# A nanobody against a Variovorax PEBP family protein

The starting design is a 124-residue nanobody (VHH) that sets all three CDR loops against a PEBP family protein from Variovorax, on a surface made largely of loops.

Target sequence: MSQTPMSPWLLRWIGLPLRGRRAGDATLACNDPVLAALPQTLALHSDSFKHGHAMNVRQAGIGVGDNLSPELQWDTLPDGATHWALLIEDPDVPLRHAYVHGVASGPASVARLAEGELESYAGARPLPGHGPHRYVFQLFALTQPPDAPSTREQLMPLLRRHAVARGRLDGLFRRDWLRARPVAP

Starting binder sequence: QVQLQQSGGGLVQAGGSLRLSCAASGRVFGIATMGWFRQAPGKEREFVGGIMEIGGITTYADSVRGRFTISRDDAKATVYLQMNSLKPEDTAVYYCATSNDMGLVTSPEDFEIWGQGTQVTVSS

Folding the sequences together gives this model.
């Protein structure tokens, strides 16, 4: 039997029966018991999409799009906050836990990230045919400088100890094909 | 940061077997697809086989189908390449790699993190 790569049409069929299998929101950082109690007062937004709406294909990962982080901005952090941290998660993967797409932090003097500025960003490449996935951008205001965390495991204890407010922005991405729709010869 | 540590390999007679291992450590993000590639002297790096985390679906290059088997041990974050019925044409440096692409990808440019490589030499 012939193998690799599976045709785009066959891969579409594999994703369809898994559409109901999703990690779910419980594993998102914003639903951690300590973090969920924080005031959700940070106004995180993007010029390129509204909360709950589709992101441009440019935000999808290499091979699907351009792997460019979206433009992001937020208002002044609360009094006493010196830094921010950002965690991007996909809770819609057909796995047990949400999938991490980026970790970043910076000083309170920065309240905007330009498109493509987030170097840790791993753009959307969800299972083809699985339906829309949420890419949940989770912003936290911190009262202490972070130690430049590069992983969720490094970031979560810092958030539990030092975060004082949070914000959330959901971008959607749907992938019907293994790559961007094939260009016929 | 995820690091891939390869082990196994070496010299074996034609018809023999080897098992390569690729252990992931320092996990930063989930690993959606793991692949094996090889590069013979003077040739481009080529896909050998891969395994998706979702469903454990495997695929193989035609040149190794039926002889090589990929398996994974999620508890150890390790992927194995069992190579049976080895031929001199299988002589190459073998690389494991990971991708955060949830679909089954087979091109080197779709993989972000690479192991250090291990030499497999099959003598006649």
């Amino acid at each position: 039997m012939s193998q690799t790569p599976m045709s785009p049409w066959l891969l579409r069929w594999i994703g369809l029966p898994l559409r109901g299998r999703r990690a779910g929101d419980a594993t998102l950082a914003c639903n951690d018991p300590v973090l969920a109690a924080l005031p959700q007062t940070l106004a995180l937004h993007s010029d390129s999409f509204k909360h709950g709406h589709a992101m441009n294909v440019r935000q999808a990962g290499i091979g699907v799009g351009d792997n460019l982080s979206p433009e992001l901005q937020w208002d002044t952090l609360p009094d006493g906050a010196t830094h921010w941290a950002l965690l991007i998660e996909d809770p819609d993967v057909p796995l047990r836990h949400a999938y991490v797409h980026g970790v970043a932090s910076g000083p309170a003097s920065v309240a905007r990230l330009a498109e493509g500025e987030l170097e840790s960003y791993a753009g959307a490449r969800p299972l083809p045919g699985h339906g829309p996935h949420r890419y949940v951008f989770q912003l936290f205001a911190l009262t202490q400088p972070p130690d430049a965390p590069s992983t969720r495991e490094q970031l979560m204890p810092l958030l539990r100890r030092h975060a004082v407010a949070r914000g959330r922005l959901d971008g959607l991405f749907r992938r019907d094909w293994l790559r961007a729709r094939p260009v016929a010869p | 940061q995820v690091q891939l540590q390869q082990s196994g390999g070496g010299l074996v007679q034609a018809g023999g077997s080897l098992r390569l291992s690729c252990a992931a450590s320092g996990r930063v993000f989930g690993i959606a697809t793991m692949g094996w590639f090889r590069q013979a002297p003077g040739k481009e790096r080529e896909f050998v086989g891969g395994i998706m985390e979702i469903g454990g679906i495997t695929t193989y290059a035609d040149s190794v189908r039926g002889r090589f088997t990929i398996s994974r041990d999620d508890a150890k974050a390790t992927v194995y390449l069992q190579m049976n019925s080895l031929k001199p044409e299988d002589t190459a440096v073998y690389y494991c790699a990971t991708s955060n692409d949830m679909g089954l990808v087979t091109s080197p440019e779709d993989f972000e993190i690479w192991g250090q490589g291990t030499q497999v030499t099959v003598s006649s």

All structures and effects on binding here come from computation, not experiment. Numbering is sequential along each chain and follows no antibody scheme.

In CDR1, F29 lies against target V100 and H101. In CDR2, E53 and I54 cover target P94, L95 and L127. CDR3 places M102 among target V93, Y99 and R125 to L127, while its D101, D110 and E112 pair with target R175, R179 and R125, respectively.

Each trial is built on and compared with the reference, the best design so far.

## CDR3 and the target's arginines

Trial 1 combines G30S in CDR1 with S99I and S107Y in CDR3. The G30 backbone hydrogen-bonds to target Y99, S99 grazes target Y99 and R125, and S107 just reaches target R179. Together, these substitutions greatly weaken predicted binding. The variant has no reliable pose, and this trial cannot separate the three effects.

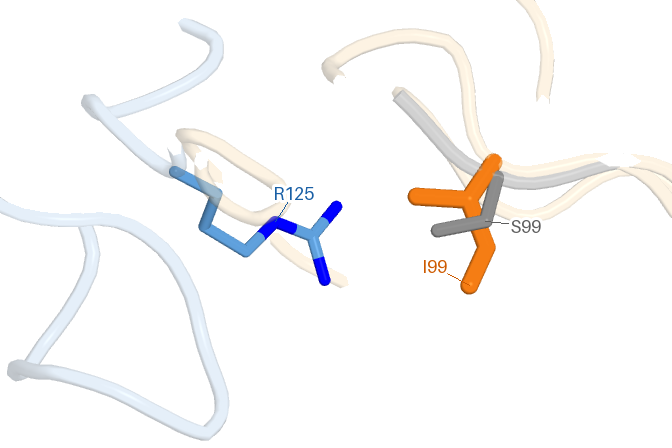
S99I beside target R125, with the variant overlaid on the reference pose; close-ups show the old side chain in gray, the new one in orange and target residues in blue. In every panel, a dashed line is a polar contact in that particular model; the text goes by what most predictions agree on, which may be fewer bonds.

Trial 2 makes V105K in CDR3, where the valine brushes target L178. The predicted effect on binding is strongly negative. No dependable pose emerges, but a positive charge may be unwelcome near target R175.

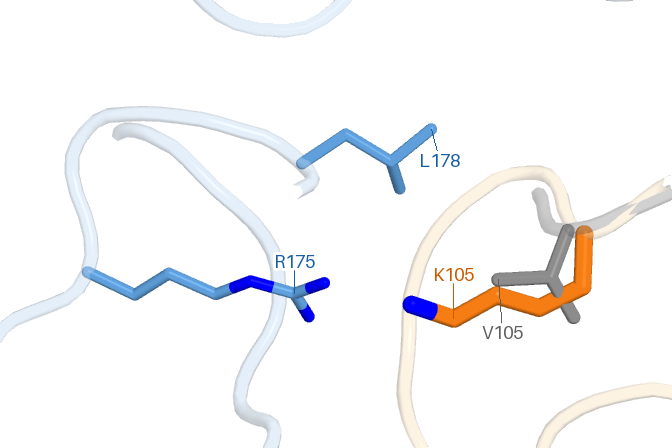
V105K overlaid on the reference pose, with target R175 and L178.

Trial 3 makes E112T, replacing the CDR3 glutamate that forms a salt bridge with target R125. In the prediction, it falls far short of the reference. Its placement is uncertain, probably because a short, neutral threonine cannot supply the charge pairing.

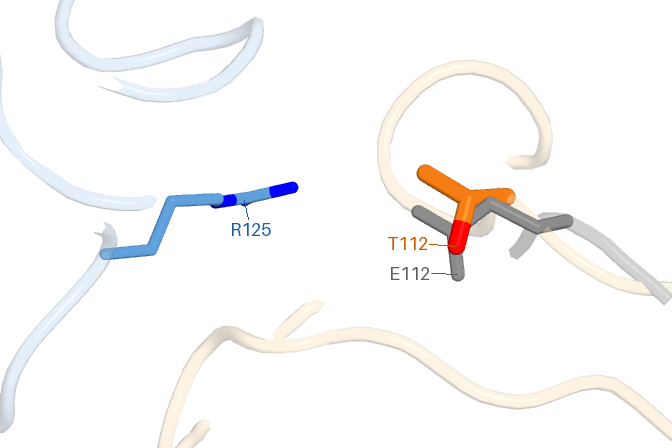
E112T with target R125.

Trial 4 combines T58L in CDR2 with M102A and E112Q. T58 has no consistent target contact, and E112 pairs with target R125. M102 nestles among target V93, Y99, R125, P126 and L127, bonding backbone to backbone with R125. Predicted binding is sharply down, and no pose can be trusted. Alanine gives up nonpolar bulk and glutamine gives up charge, so either could contribute, as could T58L.

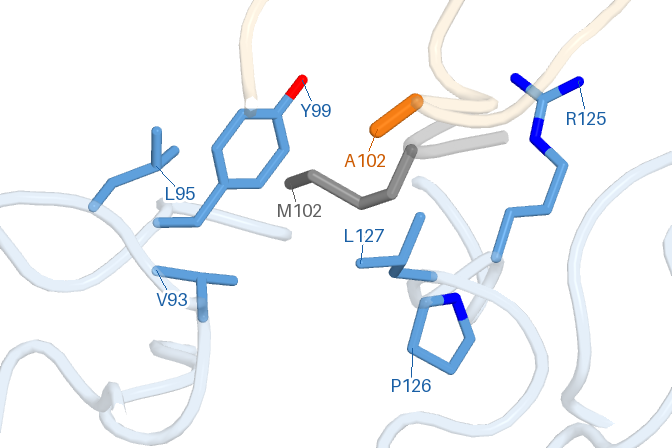
M102A overlaid on the reference pose, with target V93, L95, Y99 and R125 to L127.

## CDR1 and the surface around target Y99

Trial 5 makes V28W in CDR1, where the valine lightly touches target V100, S150 and T151. The substitution leaves predicted binding about as it is, and is not kept. W28 only grazes target T151, and the pose shifts. Binder S99 gains a hydrogen bond to target R125, and binder E109 and D110 engage target R181, while contacts with target P5, I14 and R179 lapse. The gains and losses may cancel.

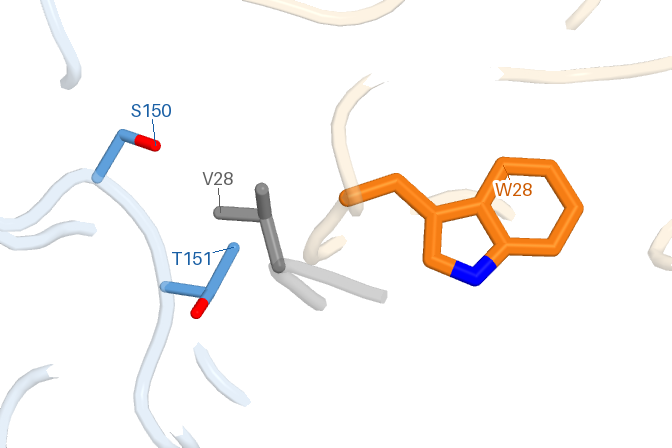
V28W with target S150 and T151.

Trial 6 combines S99R, D101S and V105I in CDR3. D101 rests against target R125 and forms a salt bridge with target R175. S99 skims target Y99 and R125, and V105 skims target L178. The computed effect is strongly negative, with no settled pose. Removing an acid and adding a base beside arginines is a plausible cause, though neither change is isolated.

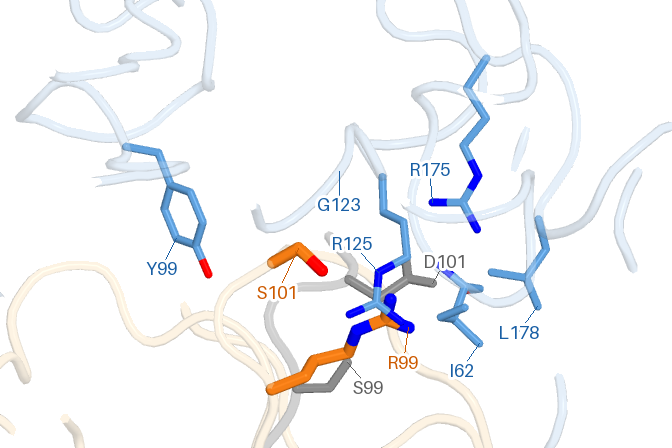
D101S and S99R overlaid on the reference pose, with target residues including Y99, R125 and R175.

Trial 7 makes N100S in CDR3. The asparagine lies against target Y99 and hydrogen-bonds to target R125. The variant roughly matches the reference in predicted binding and is not adopted. Serine keeps the hydrogen bond, while the packing with target Y99 disappears, as does that of binder T106 with target P5. A small polar side chain appears sufficient here.

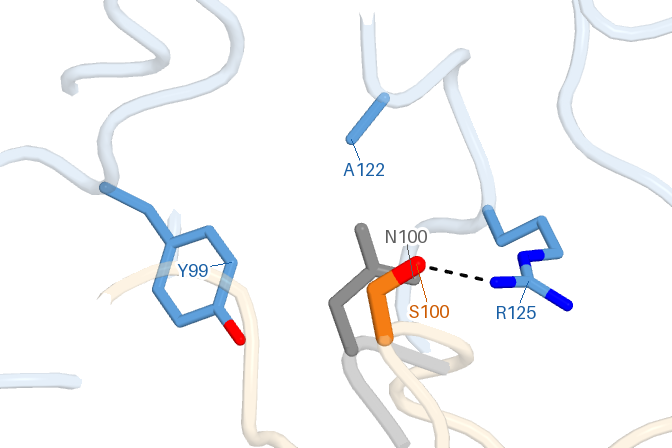
N100S with target Y99, A122 and R125.

Trial 8 changes each CDR, with F29Y, I54F and M102G. F29 contacts target V100 and H101, I54 contacts target P94 and L127, and M102 occupies the patch around target V93, Y99 and L127. Modelled binding drops steeply, and the binder cannot be placed with confidence. Stripping the side chain from binder position 102 could explain this, but so could crowding at the other two sites.

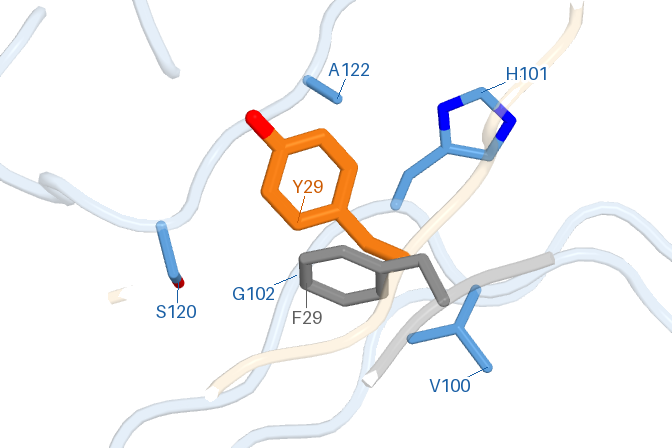
F29Y with target V100, H101, G102, S120 and A122.

## Along the CDR3 loop

Trial 9 makes S99I alone, at the serine that lightly contacts target Y99 and R125. It greatly weakens predicted binding and yields no reliable pose. A branched, nonpolar side chain may crowd target R125 or distort CDR3. This substitution could suffice to explain trial 1, although that does not show G30S and S107Y to be harmless.

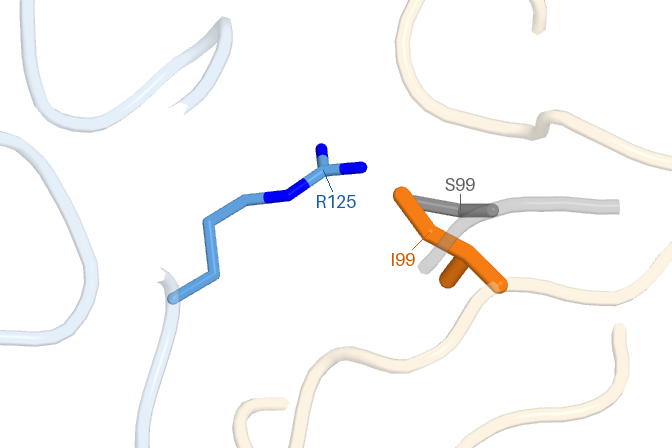
S99I with target R125.

Trial 10 makes D101G, removing the aspartate that leans on target R125 and pairs with target R175. The expected effect on binding is strongly negative. No clear pose remains, and both the lost charge and a more flexible backbone are possible reasons.

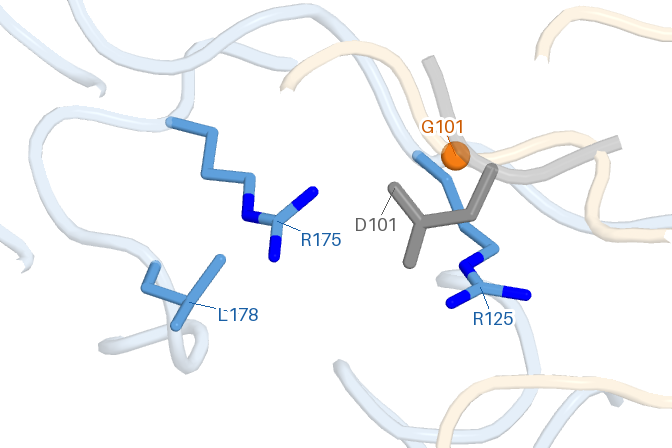
D101G with target R125, R175 and L178.

Trial 11 makes D101Y, putting an aromatic ring in place of that same salt-bridging aspartate. It is predicted to underperform the reference by a wide margin, again without a dependable pose. Since tiny and large neutral replacements fare alike, the negative charge is probably what matters.

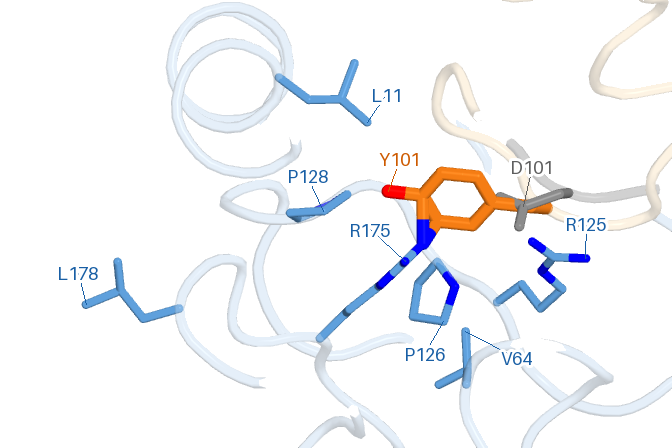
D101Y with target residues including R125, P126, P128 and R175.

Trial 12 makes L104Y, at a leucine in marginal contact with target M6 and L178. Predicted binding is up, and this variant replaces the starting design as the reference. Y104 settles against P8 and L11 in a target helix, and the pose shifts. Binder I57 trades target I14 for M6 and L11, binder T58 gains a backbone-to-backbone hydrogen bond with target M6, and binder T106 leaves target P5. The larger ring seems to reach nonpolar surface that leucine misses.

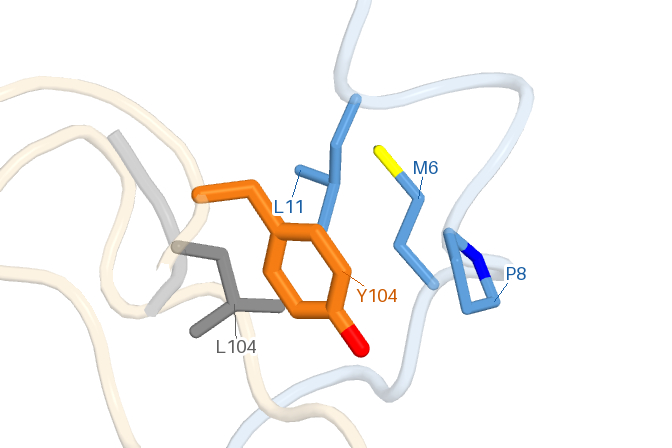
L104Y with target M6, P8 and L11.

## The CDR1 rim and the patch around target L127

Trial 13 makes R27L in CDR1, where the arginine only brushes target T151. The substitution strengthens predicted binding and joins L104Y in the reference. L27 still just brushes T151, so its own contacts do not explain the gain. Binder F29, however, picks up packing with target H101, Y121 and A122, which suggests that CDR1 seats more closely.

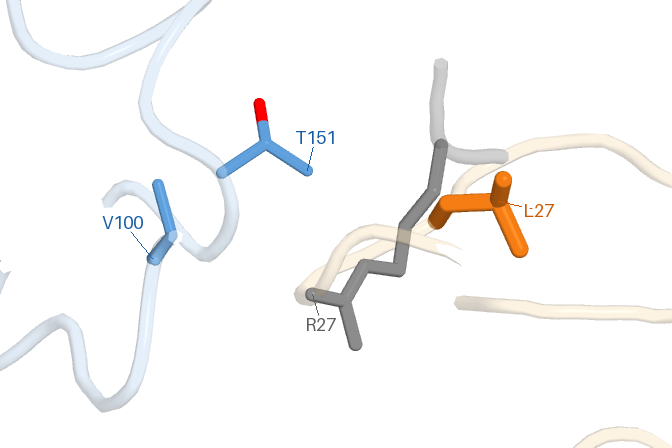
R27L with target V100 and T151.

Trial 14 makes G103P in CDR3. The glycine makes glancing contact with target R125, L127, P128 and R175. The predicted effect is strongly negative, and no trustworthy pose is found. Proline restricts the backbone and removes its amide hydrogen, which may disrupt the loop's shape.

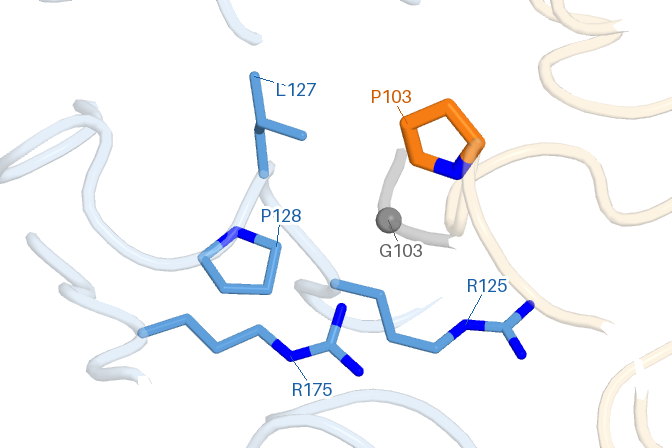
G103P overlaid on the reference pose, with target R125, L127, P128 and R175.

Trial 15 makes I54V in CDR2, where the isoleucine spans target P94 and L127. In computed binding, it trails the reference by a long way. V54 touches P94 but no longer packs against L127. The pose shifts, with binder F29 losing target H101 and Y121, and binder I57 losing target M6. Isoleucine's extra carbon apparently helps position the wider interface.

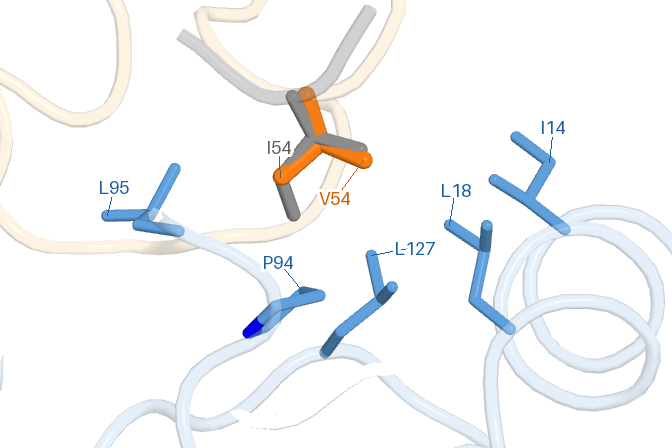
I54V with target I14, L18, P94, L95 and L127.

Trial 16 combines V28T, G55L and M102F, one in each CDR. In the reference, V28 rests on target S150 and G55 has no persistent contact. M102 sits against target V93, L95, Y99, P126 and L127, with its backbone bonded to that of target R125. Predicted binding is sharply up, and all three substitutions are kept.

T28 hydrogen-bonds to the backbone of target S150, and the L55 backbone bonds to target T4. F102 retains methionine's contacts, and its rigid ring may fill the patch better. Binder D110 loses a backbone hydrogen bond to target R125 and a salt bridge with target R181. No single substitution can be credited with the gain.

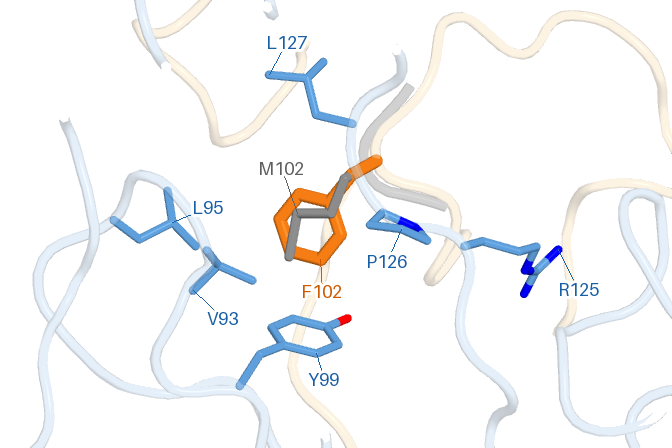
M102F with target V93, L95, Y99 and R125 to L127.

## The whole interface

The best design overall comes from trial 16 and carries R27L, V28T, G55L, M102F and L104Y. It is predicted to bind far better than the start, and its interface is modelled with confidence.

Final binder sequence: QVQLQQSGGGLVQAGGSLRLSCAASGLTFGIATMGWFRQAPGKEREFVGGIMEILGITTYADSVRGRFTISRDDAKATVYLQMNSLKPEDTAVYYCATSNDFGYVTSPEDFEIWGQGTQVTVSS

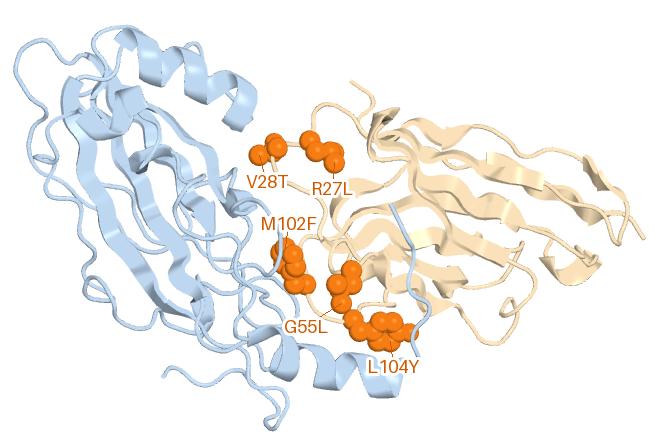
The final complex, with the target in pale blue, the binder in pale orange and side chains that differ from the start as orange spheres.

The predictions favor acids at binder positions 101 and 112, facing target R175 and R125, alongside broad nonpolar packing. They favor isoleucine at 54, reaching both target P94 and L127, and tyrosine at 104, against target P8 and L11. A bulky hydrophobic residue seems to suit binder position 102, although it is only ever changed alongside others.

In CDR1, leucine is preferred to arginine at 27, and the F29 ring covers target V100, H101 and S120 to A122. Backbone hydrogen bonds tie CDR1 to target Y99 and CDR2 to target T4 and M6. Binder positions 28 and 100 allow some variation.

The predictions argue against neutralizing binder D101 or E112, shortening I54, or introducing bulk at 99, proline at 103 or lysine at 105. Those last three positions hardly touch the target, so light contact does not mean a residue is free to change.